An arginine on a helix near the end of the chain was the landmark of this site on UPF0235 protein ENJ00_10210, from Planctomycetota. Around it lay acidic and aliphatic residues of the same helix, a second helix running into a loop, and a short stretch of strand. The binder was an antibody Fv. Nothing was tested at the bench: the structures and all effects on binding were model predictions.

Target sequence: MSPIEPTDGGVLIRIKAVPGAKREQIAGRLGDRLKVKVSAPPEAGKANKAICAIIAKQLAVKSAAVEVIKGMSNPEKTIRVLGISAEVARDRLGLGEESA

Starting design: VH: QVQLQESGPGLVKPSETLSLTCTVSGFSISNAWLNWIRQPPGKGLEWIGIILPFGITSYNSAVKSRVTISKDTSKNQFSLKLSSVTAADTAVYYCARLDIDLETESIEDYWGQGTLVTVSS VL: DIQMTQSPSSLSASVGDRVTITCRASQSVSYLLNWYQQKPGKAPKLLIYYANKLESGVPSRFSGSGSGTDFTFTISSLQPEDIATYYCQQTYLFPYTFGQGTKLEIK

Structure prediction before any mutation:
Amino acid sequence: MSPIEPTDGGVLIRIKAVPGAKREQIAGRLGDRLKVKVSAPPEAGKANKAICAIIAKQLAVKSAAVEVIKGMSNPEKTIRVLGISAEVARDRLGLGEESA
Amino acid sequence: QVQLQESGPGLVKPSETLSLTCTVSGFSISNAWLNWIRQPPGKGLEWIGIILPFGITSYNSAVKSRVTISKDTSKNQFSLKLSSVTAADTAVYYCARLDIDLETESIEDYWGQGTLVTVSS
Amino acid sequence: DIQMTQSPSSLSASVGDRVTITCRASQSVSYLLNWYQQKPGKAPKLLIYYANKLESGVPSRFSGSGSGTDFTFTISSLQPEDIATYYCQQTYLFPYTFGQGTKLEIK
């Protein structure tokens, strides 16, 4: 099952967060989730803000278009991204090549 | 103020590896969208590939099996390696930053001057 | 891969003429279409991004329009310094692809 689910007006992205990393990185697919390493500690929504910033920059969308909608206190998160198709999102997140 | 500069051998023998470095000043490459583009003499532009900020690369399908793009943020450099070259790889090679800053709705369009690489015996 | 077909491949026009170049994508690229100018011996220069947005410092005689598969680049009044080859490029999906180019000459 793809980490990317199309929605009306955008996509949902299933994430596995790895907080406290030395370097921020999109680390590929882990099952039905995209593994994202963040430098921010896990506390008080800091990791959530960092993940959204990474995703917004990677997808070339505005920060306001990106929001955690599930898993605010859980490393398994769902991110909503507006204004992008599933096709483009998969491509820019390095997931298009795994779809055979 | 912003400068991208290609460097590397101008002559490469067939079957060997073409290796180029882009040295960047005026911005940090850490979060930039960094491209290689080439142009055979007298022909059109061909996108070779890109390295994105967070470890993702993507390559032109025609060269994907032979190409690697990487970066060294400590030197503010990114590089192109193209293995098993033939005469068809003779081109001017450009490095470029091509990205859009969505917070300010501006675009970054910076190119190196280009370097000719000739593949010949 | 998305193929970009540019028309015409070359054209000659007089100073003051309105010049139109078209670009057709093999599938929708939404509005993620750029236009570049390349003068002989120089790197390409971005003129238009997002199909119709003028890059900073580019003269207002240049414009772009279209979305989806069909795009148009226009020079409203050709100037001698506009002699160049013009390329469209889609940035919707990797691999990014350029059109074949349009060589513009002055009569």

Residues were numbered sequentially along each chain, without an antibody numbering scheme. At the start, heavy-chain Phe54 in CDR-H2 lay against target Glu24, Gln25, Ile26, Ile54 and Lys57, and its backbone hydrogen-bonded to that of Ile26. CDR-H3 followed the target from Ala60 to Ser63, while CDR-L3 met the helix bearing the landmark arginine, target Arg92. Each mutant was made from the working design, meaning the best one so far.

Heavy-chain F54W with light-chain Y92R and F94N decreased predicted affinity. The tryptophan lost the backbone bond to target Ile26 and the packing on Ile26 and Lys57, perhaps because its ring was too large. Light-chain Asn94 kept a backbone bond to target Asp91 but gave up packing on Asp91 and Arg92. The new light-chain arginine formed a salt bridge with target Glu87 and a hydrogen bond to Ser85, which did not rescue the combination.

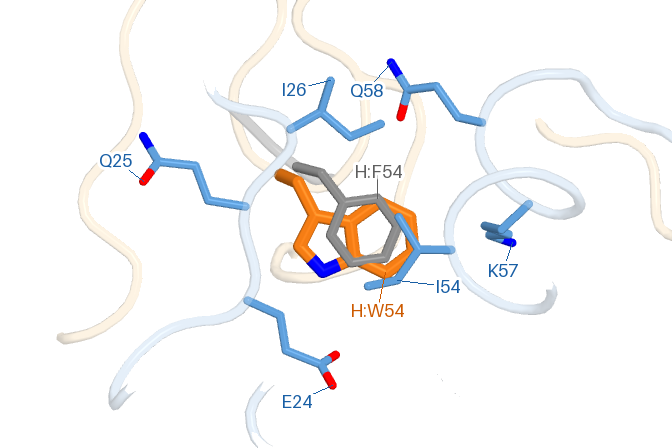
Heavy-chain F54W is shown near target Gln25, Ile26 and Ile54, with the old side chain gray, the new one orange and target residues blue. Throughout, dashed lines are the polar contacts of just the one model drawn; the text follows the consensus of the predictions, so the two can differ.

Pairing heavy-chain L52T with light-chain L93W was computed to be strongly unfavorable. The heavy-chain leucine had rested on target Gln58, and the light-chain leucine on target Glu87, Val88 and Asp91. The mutant could not be placed reliably, so the cost of shortening one side chain could not be separated from that of enlarging the other.

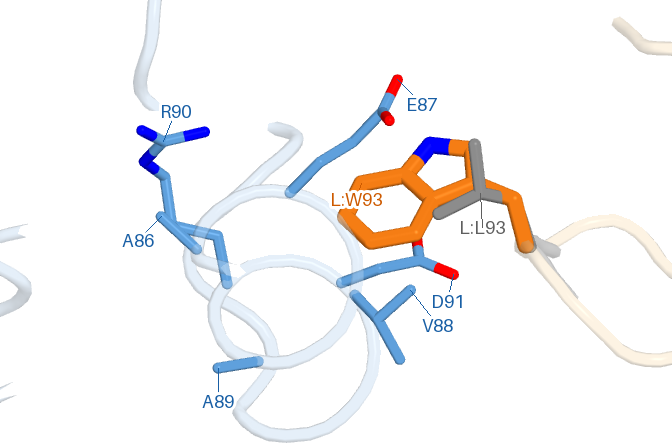
Light-chain L93W is shown beside target Glu87, Val88 and Asp91.

With heavy-chain L52F, F54M and L102Y, predicted affinity fell sharply. These replacements altered both the CDR-H2 surface facing target Ile26 and Gln58 and the CDR-H3 leucine that had covered target Ala60 and Val61. No dependable complex emerged to show which mattered.

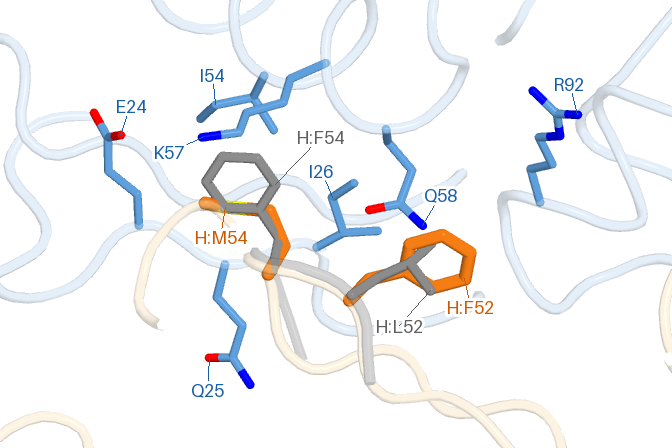
Heavy-chain F54M and L52F appear with target Ile26, Ile54, Gln58 and Arg92.

Heavy-chain L52E with light-chain Y92H and F94R also brought a large decrease in predicted affinity. Charges replaced nonpolar side chains that had touched target Gln58, Asp91 and Arg92, and histidine replaced the tyrosine on target Val88. Burying those charges may have been costly, but the binding geometry was too uncertain to tell.

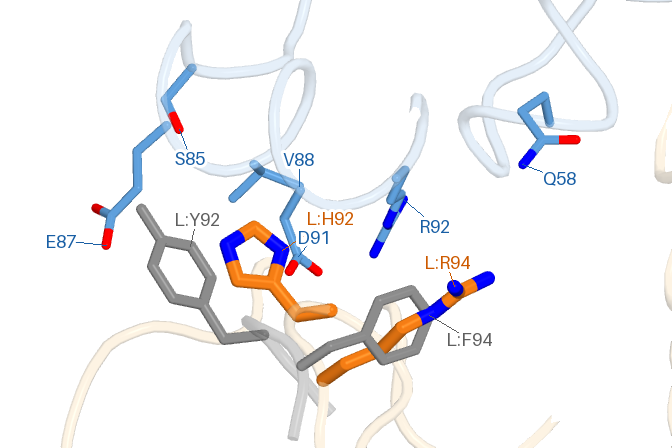
Light-chain Y92H and F94R appear with target Glu87, Val88, Asp91 and Arg92.

Heavy-chain F54G alone was computed to be highly unfavorable. Glycine removed the ring that had spanned target Ile26 on the strand and Ile54 on the helix, and the model found no convincing way to dock the antibody. Since glycine can still make backbone hydrogen bonds, the likely cause was lost packing, possibly along with a looser loop.

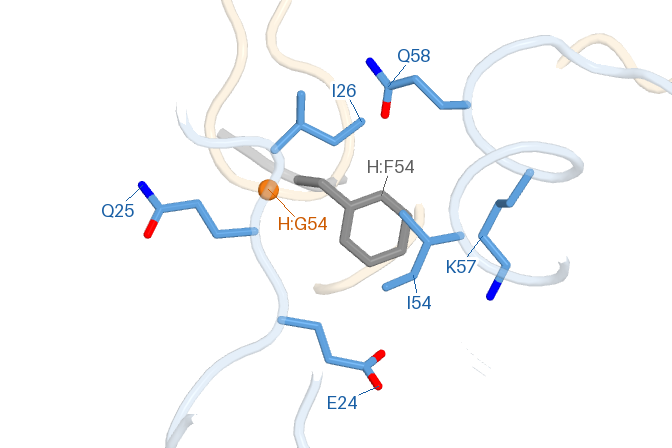
Heavy-chain F54G is shown among target Glu24, Gln25, Ile26, Ile54 and Lys57.

Heavy-chain E103D, in CDR-H3, increased predicted affinity. The glutamate had hydrogen-bonded to the backbone of target Ser63; aspartate kept that bond and also reached the serine side chain. The shorter acid apparently held its carboxylate at a better distance. Elsewhere, heavy-chain Pro53 came into contact with target Lys57. E103D entered the working design.

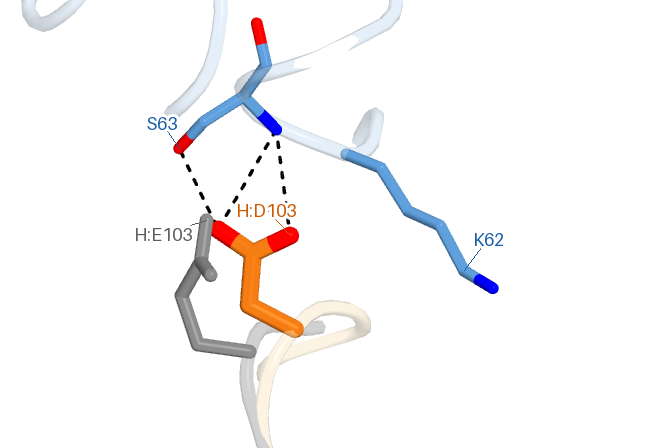
Heavy-chain E103D is shown next to target Lys62 and Ser63.

After heavy-chain P53Y, in CDR-H2, predicted affinity decreased. Tyrosine lay against target Lys57 as proline had, but heavy-chain Asn31 and Phe54 both lost touch with that lysine, even as CDR-H3 gained packing on target Lys62 and Ser63. The compact, rigid proline may have helped to position its neighbors, and it stayed.

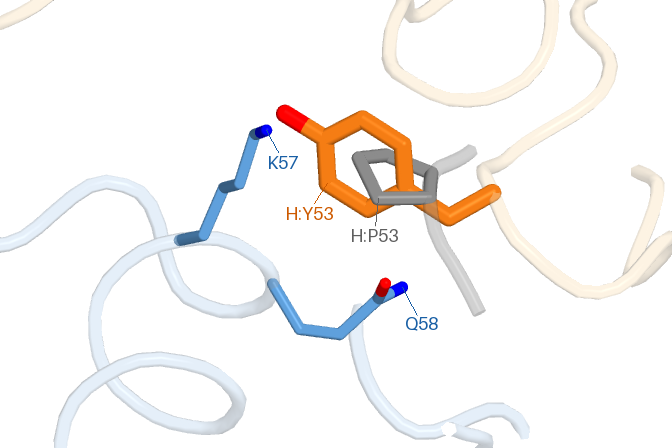
Heavy-chain P53Y is shown with target Lys57 and Gln58.

The heavy-chain N31D and F54S mutant showed a steep decrease in predicted affinity. In CDR-H1, Asp31 exchanged packing on target Lys57 for a salt bridge with target Arg23, while heavy-chain Ser54 only grazed target Ile26 and Gln58. Heavy-chain Trp33 shifted from target Ala60 and Arg92 to Gln58, on which heavy-chain Leu52 no longer rested. Together with the glycine result, this suggested that heavy-chain position 54 needed nonpolar bulk.

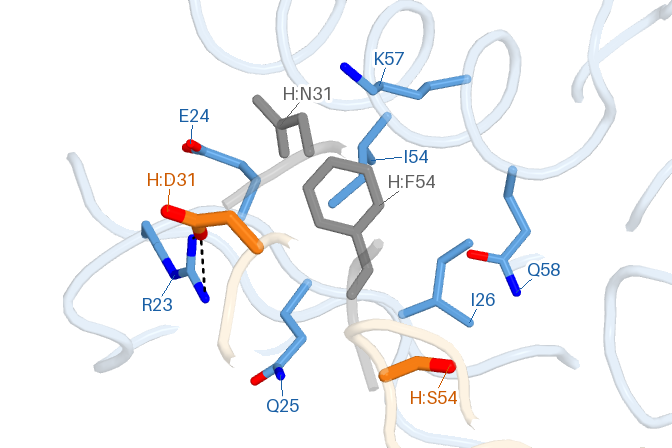
Heavy-chain F54S and N31D appear with target Arg23, Ile26, Lys57 and Gln58.

Light-chain F94D, in CDR-L3, was computed to be very unfavorable. Phenylalanine had lain over target Asp91 and Arg92, and with aspartate no trustworthy arrangement was found. Repulsion from target Asp91 was a plausible cause, although there were no new contacts to confirm it.

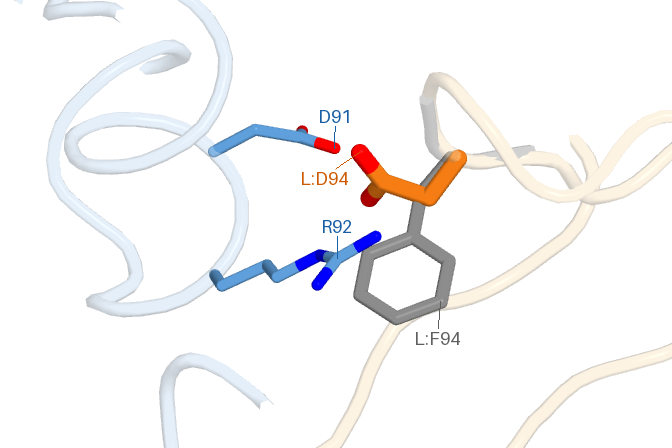
Light-chain F94D is shown beside target Asp91 and Arg92.

Heavy-chain L52M and L102Q together raised predicted affinity. Gln102 preserved the leucine's packing on target Ala60 and Val61, extended it to Lys62, and bonded to that lysine through its own backbone. Met52 merely brushed target Gln58. Light-chain Tyr92 gained a backbone bond to target Arg92, heavy-chain Trp33 moved from target Ala60 and Arg92 to Gln58, and heavy-chain Asn31 left target Lys57. Neither replacement could be credited alone, and both were carried forward.

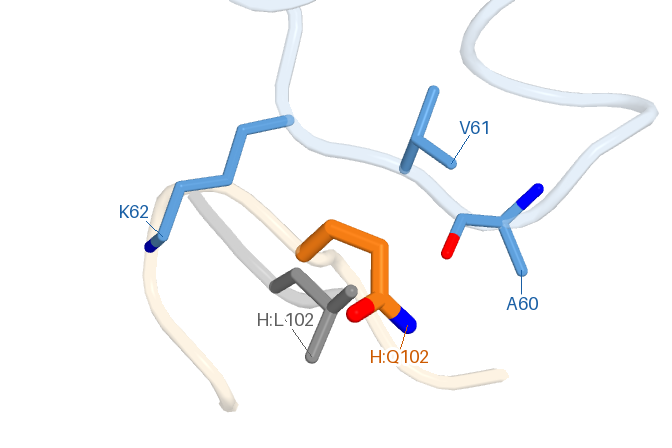
Heavy-chain L102Q is shown along target Ala60, Val61 and Lys62.

Heavy-chain W33D with M52Y greatly decreased predicted affinity. The CDR-H1 tryptophan had covered target Lys57 and Gln58, and a small acid could hardly supply the same broad surface. Tyrosine might also have crowded the space by target Gln58, but without a reliable complex both ideas remained guesses.

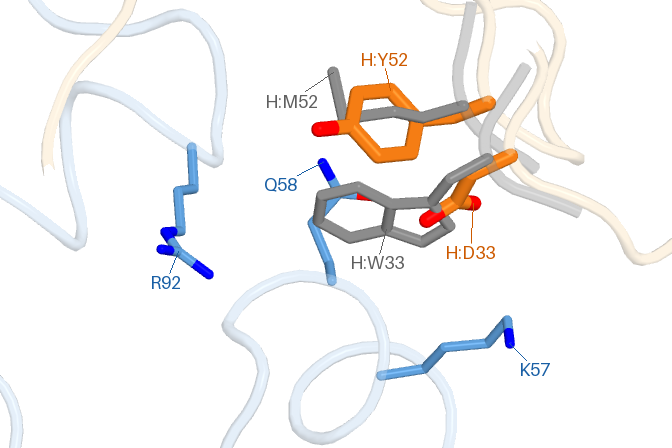
Heavy-chain M52Y and W33D appear with target Lys57, Gln58 and Arg92.

Combining heavy-chain F54M, Q102L and D103Y was computed to be strongly unfavorable. The antibody settled in a different orientation. Its Met54 left target Ile26 for glancing contacts around Ala60, Ile84 and Arg92, and its Leu102 scarcely reached target Glu67. Heavy-chain Tyr103 lay on target Lys49, Ala53 and Ser63 without the aspartate's hydrogen bonds. Disturbing CDR-H2 and CDR-H3 at once probably removed the anchors of the earlier orientation.

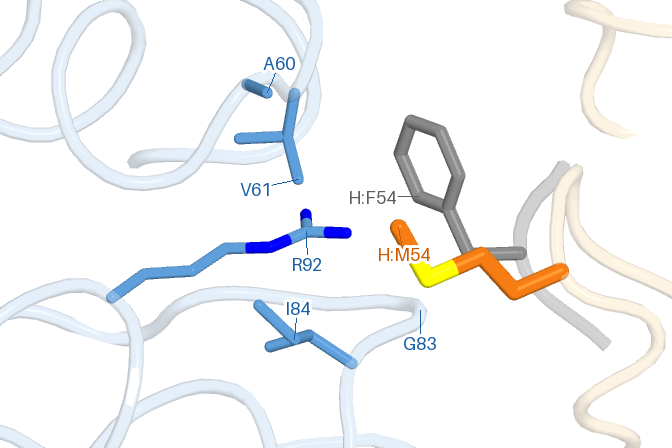
Heavy-chain F54M is shown with target Ala60, Val61, Gly83, Ile84 and Arg92.

With heavy-chain P53R and I56A plus light-chain Y92V, predicted affinity dropped steeply. Heavy-chain Pro53 had rested on target Lys57, heavy-chain Ile56 on target Ile26, Gln58 and Leu93, and light-chain Tyr92 on target Val88. Arginine may have repelled the lysine and alanine may have left a gap, but the modelled complex was too doubtful to show either.

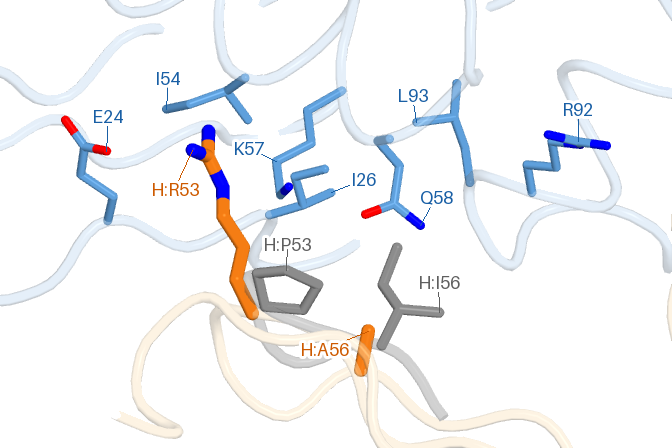
Heavy-chain I56A and P53R appear with target Ile26, Lys57, Gln58 and Leu93.

Combining heavy-chain M52L and F54L with light-chain F94S was computed to be favorable. Heavy-chain Leu52 packed against target Gln58 and Arg92. Heavy-chain Leu54 retained the backbone bond to target Ile26 and most of the ring's contacts, trading Lys57 for packing and a backbone bond with Gln58. Light-chain Ser94 lost the phenylalanine's packing but added a side-chain hydrogen bond to target Asp91 alongside the backbone one; a small donor plausibly suited that acid. Heavy-chain Trp33 regained target Ala60 and Arg92 and bonded to the Lys57 backbone, while light-chain Tyr92 lost its bond to target Arg92. All three replacements joined the working design, their separate contributions unknown.

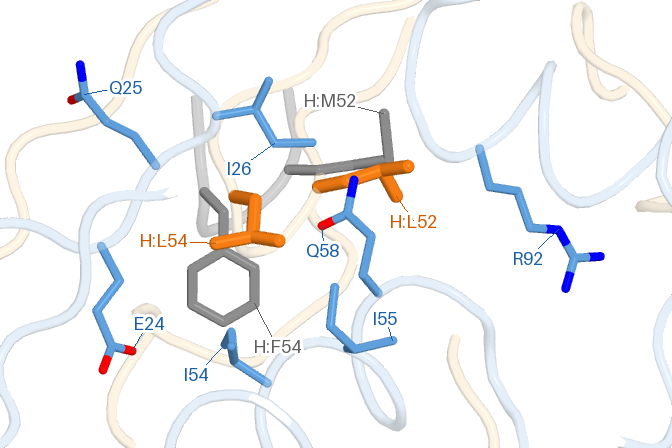
Heavy-chain F54L and M52L appear with target Ile26, Ile54, Gln58 and Arg92.

Heavy-chain Q102L left predicted affinity essentially unchanged. Leucine still lay against target Val61 and Lys62, but lacked the glutamine's packing on Ala60 and its hydrogen bonds with Ala60 and Lys62. Those contacts seemed to add little on balance, perhaps because a polar group must shed water to bond. The working design kept glutamine.

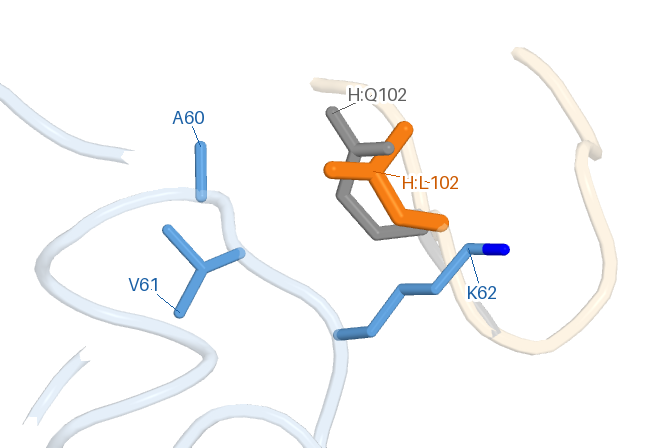
Heavy-chain Q102L is shown along target Ala60, Val61 and Lys62.

The best design overall differed from the start by heavy-chain F54L, L102Q and E103D and light-chain F94S, with heavy-chain position 52 back at leucine. Its predicted affinity was far higher than that of the starting design, and its interface was modelled with confidence.

Final design: VH: QVQLQESGPGLVKPSETLSLTCTVSGFSISNAWLNWIRQPPGKGLEWIGIILPLGITSYNSAVKSRVTISKDTSKNQFSLKLSSVTAADTAVYYCARLDIDQDTESIEDYWGQGTLVTVSS VL: DIQMTQSPSSLSASVGDRVTITCRASQSVSYLLNWYQQKPGKAPKLLIYYANKLESGVPSRFSGSGSGTDFTFTISSLQPEDIATYYCQQTYLSPYTFGQGTKLEIK

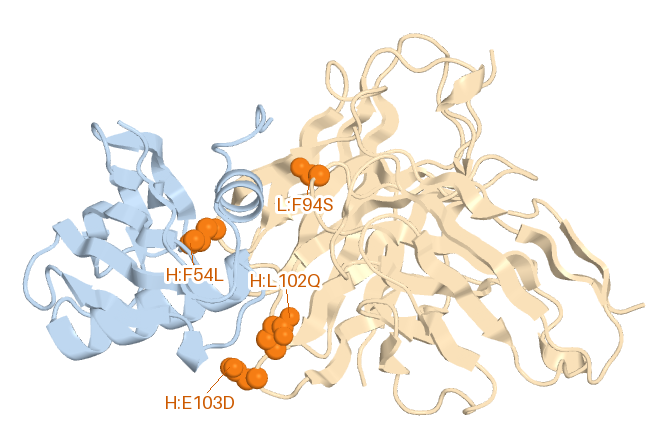
The whole final complex is shown with the target pale blue, the binder pale orange and the side chains that differ from the start as orange spheres.

The predictions favored a nonpolar CDR-H2 against target Ile26, Ile54 and Gln58. Heavy-chain position 54 was central, with leucine or phenylalanine supplying the packing and the backbone bonding to target Ile26. Glycine there was computed to be highly unfavorable, and serine, methionine and tryptophan appeared only in combinations that lowered predicted affinity. Around it, the best design kept heavy-chain Trp33 and Leu52 against target Arg92, heavy-chain Ile56 on target Ile26 and Leu93, and a compact proline rather than tyrosine at heavy-chain position 53. Mutants with aromatic, acidic or small polar side chains at heavy-chain position 52 all fared poorly, though each carried other replacements too.

At the polar edges, the model preferred short hydrogen-bonding side chains: aspartate at heavy-chain position 103 for target Ser63 and, as part of a combination, serine at light-chain position 94 for target Asp91. Glutamine and leucine served about equally at heavy-chain position 102, while light-chain Tyr92 and Leu93 covered target Val88. The predictions argued against placing an acid opposite target Asp91, and against giving up the central packing in exchange for salt bridges at the rim.